Interface mutations in an antibody Fv designed against a YARHG domain-containing protein

The starting design was an antibody Fv that lay across a largely helical face of a YARHG domain-containing protein from Clostridium celatum. All structures and binding changes described here were predicted computationally, not observed in experiments.

Target sequence: MEEDNCNLIKALEFVRASANFYPPISSDFVFPNSNSVLLSSSDVSSLNNWELIIATNEIYARYGYRFSISELQDHFNSKSWYVNITNPSNDIVFSDIEDANLKTIVKEKDSRVKDALMHDLGK

Starting design: VH: EVQLVESGGGLVQPGGSLRLSCAASGFLLRLFDIHWVRQAPGKGLEWLGEIDLEDDDTDYADSVKGRFTISADTSKNTAYLQMNSLRAEDTAVYYCARHWITRVGEYLAYWGQGTLVTVSS VL: DIQMTQSPSSLSASVGDRVTITCRASQDIYFFLAWYQQKPGKAPKLLIYSADNLESGVPSRFSGSGSGTDFTLTISSLQPEDFATYYCQQEFLTPWTFGQGTKVEIK

Binder residues carry the prefix H: or L: for the heavy or light chain, and target residues carry none. Numbering is sequential along each chain and follows no antibody convention.

In the starting complex, H:Asp33 and H:Asp52 formed salt bridges with Lys103 and Lys107, while H:Leu31 and H:Phe32 rested against Ala100 and its surroundings. CDR-H3 placed H:Ile101 on the lysine-bearing helix and extended H:Arg103 toward Tyr60 and Tyr65. The light chain met the target around Lys114, Leu117 and Met118, mainly through aromatic side chains. Each variant was made from, and compared with, the best design up to that point, termed the incumbent.

1. With H:I101D and H:R103G in CDR-H3, the binder was expected to bind far less tightly, and the incumbent was retained. H:Ile101 had lain against Leu102, Lys103 and Val106. H:Arg103 had contacted Thr56, Tyr60 and Tyr65, with a hydrogen bond to Asn57 and a backbone hydrogen bond to Lys109. The variant could not be placed reliably on the target. A carboxylate beside nonpolar side chains and the removal of the long arginine were both plausible costs, but their effects could not be separated.

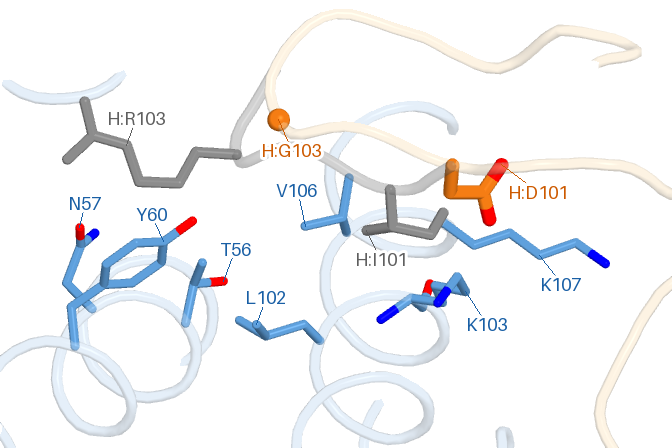
H:I101D and H:R103G near Asn57, Tyr60, Leu102, Lys103 and Val106, with old side chains in gray, new ones in orange and target residues in blue. Each close-up shows one of several predicted models, with close polar atoms joined by dashes; the text goes by what most predictions agree on, which may be fewer bonds.

2. The predicted outcome of H:G105F in CDR-H3 was a large loss of binding, so the mutation was discarded. H:Gly105 had made a backbone hydrogen bond to Asp110, and no dependable binding geometry emerged for its replacement. Glycine permits close approaches and unusual backbone angles, either of which a phenyl ring may have disrupted.

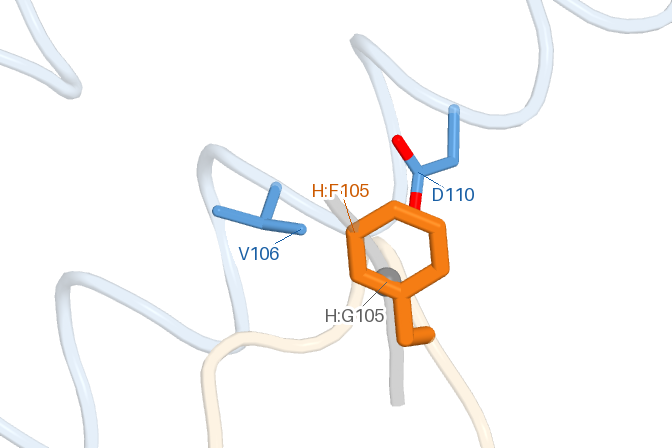
H:G105F superimposed on the earlier design's pose, beside Val106 and Asp110.

3. Relative to the incumbent, H:W100K and L:F31Y strengthened the modelled association, and both were carried forward. In CDR-L1, L:Phe31 had contacted Asn7, and the tyrosine reached Ala11 as well. Its hydroxylated ring may have suited this partly polar surface. Neither residue at heavy position 100 engaged the target consistently. Elsewhere, Asp96 gained a backbone hydrogen bond from H:Leu28 and contact with H:Phe32, and H:Glu54 formed a salt bridge with Lys103. An indirect effect of H:Lys100 therefore remained possible.

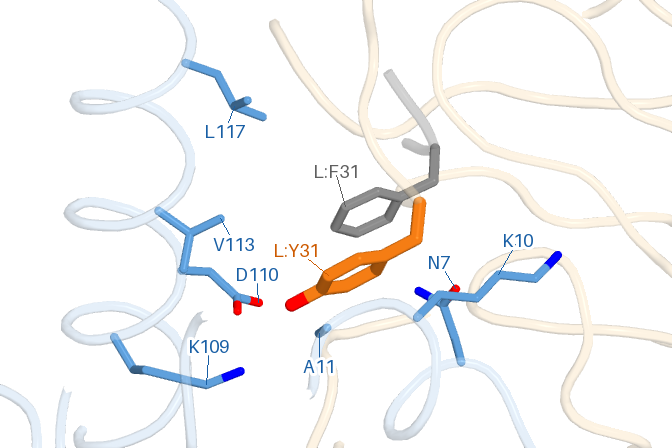
L:F31Y with nearby target residues, including Asn7, Lys10 and Ala11.

4. Introducing H:L28Y and L:F92Y was predicted to lower binding sharply, and neither was kept. In CDR-H1, H:Tyr28 only grazed Asp96, to which the leucine had made a backbone hydrogen bond. In CDR-L3, L:Tyr92 preserved the interactions with Lys114 but lost the phenylalanine's packing against Leu117 and Met118. Contacts of H:Phe32 with Asp96, L:Tyr30 with Val113 and L:Phe32 with Asp110 also disappeared. A hydroxyl may have been poorly accommodated beside Leu117 and Met118, although the heavy-chain mutation could equally have contributed.

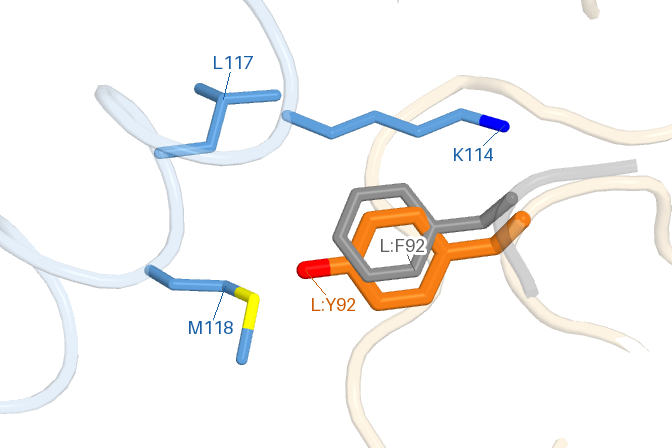
L:F92Y beside Lys114, Leu117 and Met118.

5. With H:E106Q and L:E91W, the binder was expected to bind about as tightly, and the incumbent stood. H:Gln106 lost the glutamate's marginal contact with Lys107. In CDR-L3, L:Trp91 kept the backbone hydrogen bond to Lys114 but replaced the salt bridge with packing, an exchange that lysine's long aliphatic chain allows. New contacts, including H:Arg103 with Phe67 and L:Tyr30 with Leu121, may have offset losses at Asp96 and Leu102.

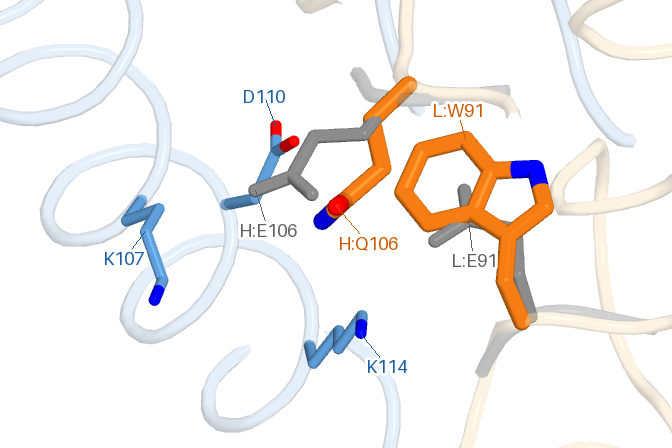
L:E91W and H:E106Q with Lys107, Asp110 and Lys114.

6. The computed outcome of H:I101V with H:G105F was a loss of binding, and the pair was rejected. The smaller valine still contacted Leu102, Lys103 and Val106. H:Phe105 merely brushed Asp110, so its bulk added no real packing where glycine had lightly touched Val106 and Asp110. L:Tyr30 gained a hydrogen bond to the Leu117 backbone, but contacts with Asp96 and Val113 were lost. Given variant 2, the phenylalanine was the likelier cause.

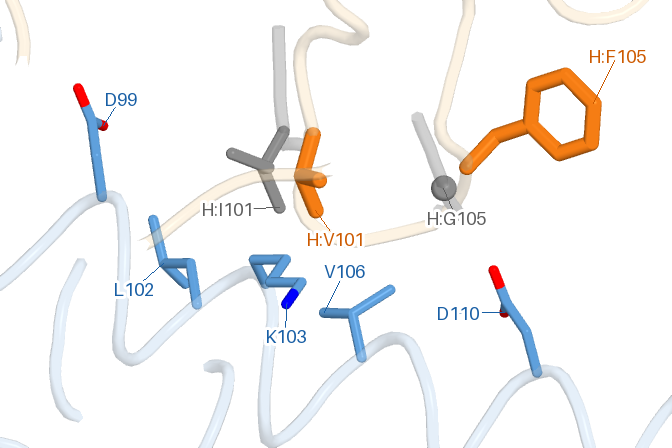
H:I101V and H:G105F near Leu102, Lys103, Val106 and Asp110.

7. Relative to the incumbent, H:D52A and L:F92N greatly weakened the predicted association and were dropped. The model gave no trustworthy arrangement of the complex. Alanine removed the CDR-H2 carboxylate that had paired with Lys103 and Lys107, while asparagine replaced the ring that had covered Lys114, Leu117 and Met118. The loss of charge pairing, of hydrophobic contact or of both could have been responsible.

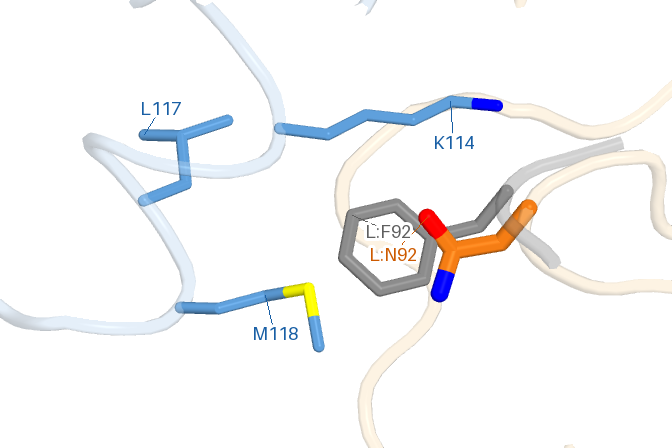
L:F92N with Lys114, Leu117 and Met118.

8. Introducing H:I101T and H:V104M was predicted to raise binding, and this variant became the incumbent. Threonine, which is beta-branched like isoleucine, maintained contact with Leu102, Lys103 and Val106. H:Val104 had skimmed Lys109 and Asp110, and the methionine only skimmed Asp110. H:Glu54 traded its salt bridge with Lys103 for a hydrogen bond to the Ser41 backbone, and the Asp96 contacts of H:Leu28 and H:Phe32 disappeared. These changes did not explain the improvement, but they suggested that contact with Asp96 was dispensable.

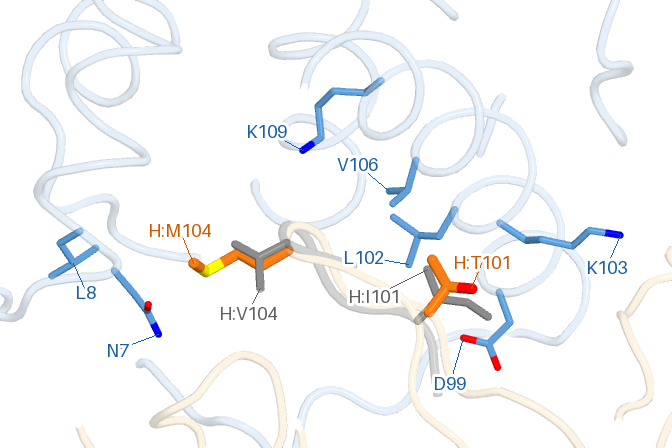
H:I101T and H:V104M among Asn7, Leu8, Leu102, Lys103, Val106 and Lys109.

9. With H:E54Q and H:T101V, the binder was expected to bind much as before, so neither was adopted. In CDR-H2, H:Gln54 hydrogen-bonded to Lys103, whereas the glutamate had bonded to the Ser41 backbone. H:Val101 touched the same residues as threonine, and H:Phe32 regained Asp96. Unless the mutations offset each other, shape appeared to matter more than the hydroxyl at heavy position 101.

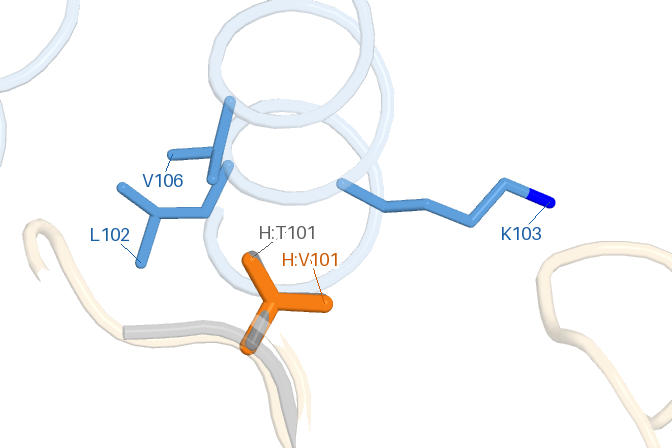
H:T101V beside Leu102, Lys103 and Val106.

10. The predicted outcome of L:D28N in CDR-L1 was no real change in binding, and the aspartate stayed. It had made only glancing contact with Leu121, and the asparagine had no persistent partner. The hydrogen bond from H:Glu54 to Ser41 was lost without evident cost. Charge seemed unimportant at this peripheral light-chain position.

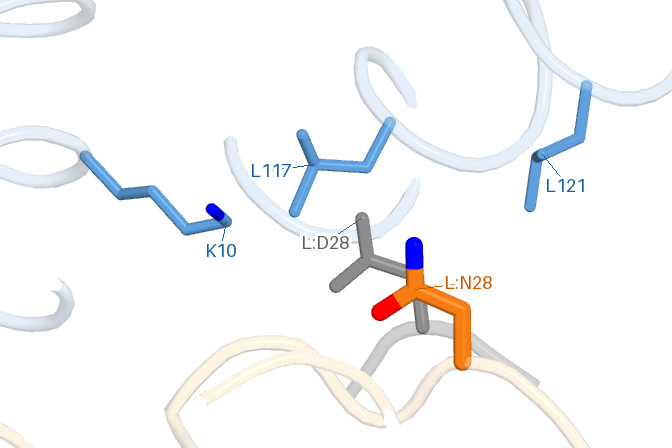
L:D28N with Lys10, Leu117 and Leu121.

11. Relative to the incumbent, the framework mutation L:Y49L did not appreciably alter the modelled association and was set aside. Neither side chain made lasting contact with the target, which probably accounted for the tolerance. H:Leu31 lost its contact with Ala100, with no apparent penalty.

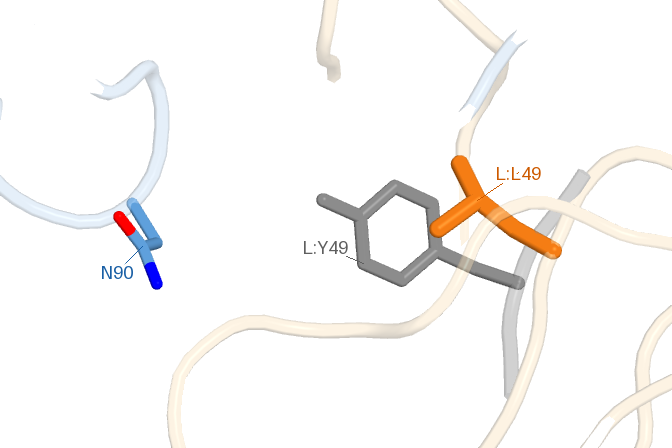
L:Y49L and the target's Asn90.

12. Introducing L:E55T in CDR-L2 was predicted to leave binding intact, and the incumbent was unchanged. Neither glutamate nor threonine engaged the target stably. A salt bridge appeared between H:Lys100 and Asp99 but brought no net benefit, perhaps because ion pairs often do little more than repay the cost of shedding water.

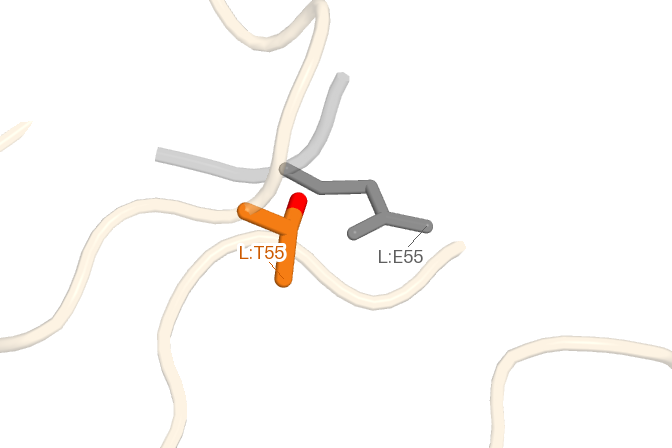
L:E55T, with no target residue near enough to be shown.

13. With L:Y30F and L:S56D, the binder was expected to bind about as tightly, and the pair was not retained. L:Phe30 kept the tyrosine's contact with Leu117 and extended to Leu121, which L:Asp28 now also contacted. In CDR-L2, L:Asp56 lost the serine's hydrogen bond to Asp91, plausibly through charge repulsion, and lay only at the edge of Asn90. The extra nonpolar packing may have balanced this loss.

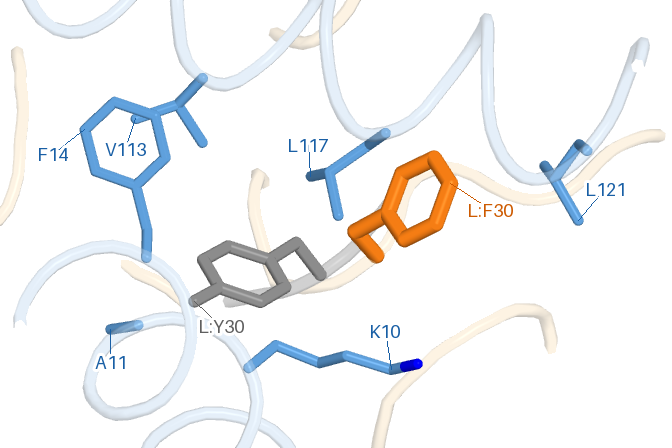
L:Y30F near Ala11, Phe14, Val113, Leu117 and Leu121.

14. The computed outcome of L:Q27M in CDR-L1 was essentially unchanged binding, so the glutamine remained. It had lacked a regular partner, whereas methionine reached Met118. L:Tyr30 gained contact with Ala11, and the hydrogen bond between L:Ser56 and Asp91 lapsed. Added hydrophobic contact at the rim again yielded no net advantage.

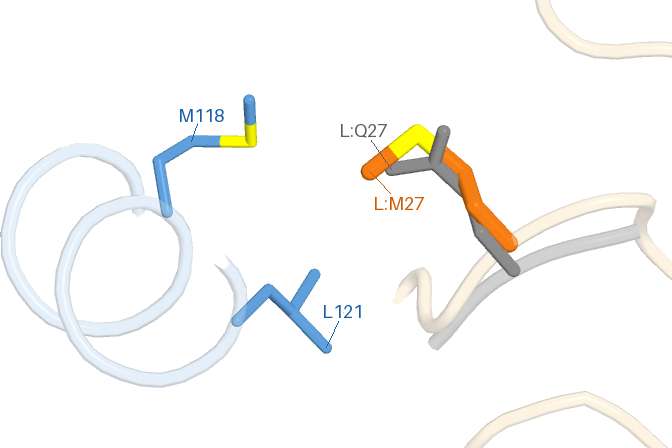
L:Q27M beside Met118 and Leu121.

15. Relative to the incumbent, H:H99F in CDR-H3 strengthened the predicted association and was carried forward. The histidine had rested against Lys103, yet the phenylalanine made no sustained target contact. Instead, H:Arg103 gained packing against Phe67. The benefit could be assigned to this mutation, but its mechanism was probably indirect, perhaps through support of a loop conformation that seated the arginine better.

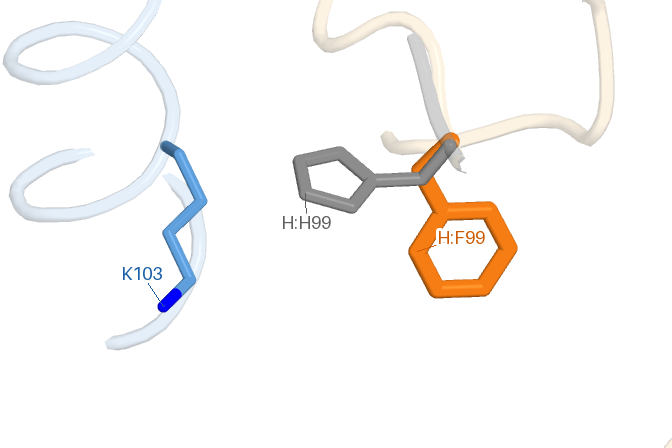
H:H99F and the target's Lys103.

16. Introducing H:G105F into this incumbent was predicted to lower binding, and glycine was kept. Where glycine had lightly touched Val106 and Asp110, the ring packed against Glu3, Cys6, Leu8 and Ala11. H:Arg103 gained a salt bridge with Asp4, H:Met104 a backbone hydrogen bond to Lys109, and H:Phe32 contact with Lys103. However, H:Asp33 and H:Asp52 lost their salt bridges to Lys103. The ring appeared to fit only by rearranging the interface, at a cost its new contacts did not repay.

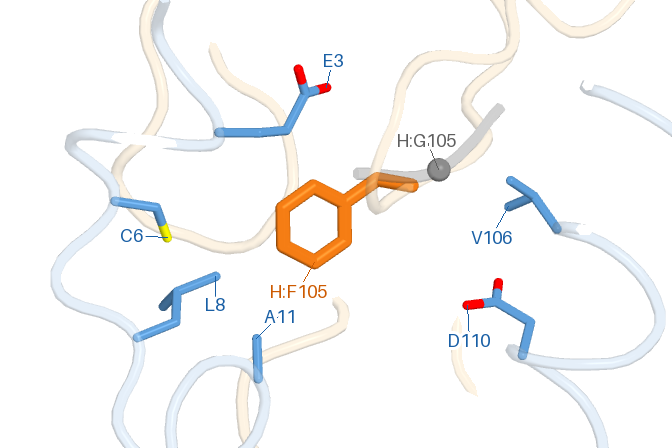
H:G105F with Glu3, Cys6, Leu8, Ala11, Val106 and Asp110.

The best design overall was variant 15, which carried H:H99F, H:W100K, H:I101T, H:V104M and L:F31Y. It was predicted to bind far better than the starting design, and its interface was modelled with confidence.

Final design: VH: EVQLVESGGGLVQPGGSLRLSCAASGFLLRLFDIHWVRQAPGKGLEWLGEIDLEDDDTDYADSVKGRFTISADTSKNTAYLQMNSLRAEDTAVYYCARFKTTRMGEYLAYWGQGTLVTVSS VL: DIQMTQSPSSLSASVGDRVTITCRASQDIYYFLAWYQQKPGKAPKLLIYSADNLESGVPSRFSGSGSGTDFTLTISSLQPEDFATYYCQQEFLTPWTFGQGTKVEIK

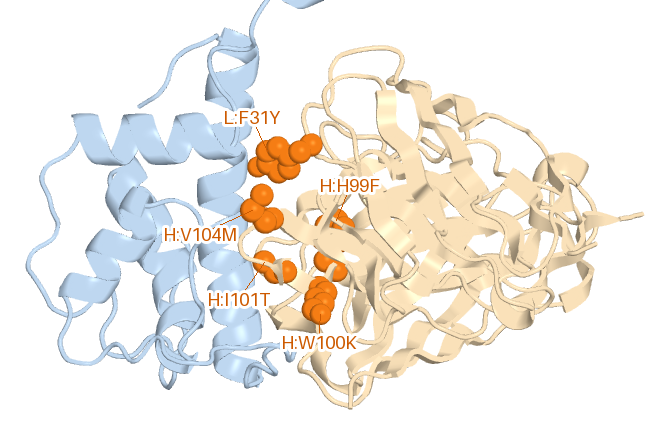
The final complex, with the target in pale blue, the binder in pale orange and side chains that differ from the start as orange spheres.

The predictions favored a binder that paired charges with the target's lysines and covered the nonpolar surface beside them. Acidic side chains at heavy positions 33 and 52 met Lys103 and Lys107, while hydrophobic H:Leu31 and H:Phe32 covered Ala100. Heavy position 101 suited an uncharged, beta-branched residue against Leu102, Lys103 and Val106. H:Arg103, never mutated alone, supplied the reach and hydrogen bonding to engage Asn57, Tyr60, Tyr65 and Phe67. Phenylalanine was preferred to histidine at heavy position 99, whereas H:Lys100, H:Thr101, H:Met104 and L:Tyr31 were favored only as members of pairs. Aromatic residues at light positions 30, 31, 32 and 92 covered Asn7, Ala11, Lys114, Leu117 and Met118.

The clearest substitution to avoid was phenylalanine for H:Gly105, which was disfavored in every background tried. On the weaker evidence of paired mutations, the predictions also argued against removing the side-chain charge of H:Asp52 or H:Arg103, placing aspartate at heavy position 101 or tyrosine at heavy position 28, and making L:Phe92 more polar. Several mutations at the light-chain periphery were tolerated but offered no predicted gain.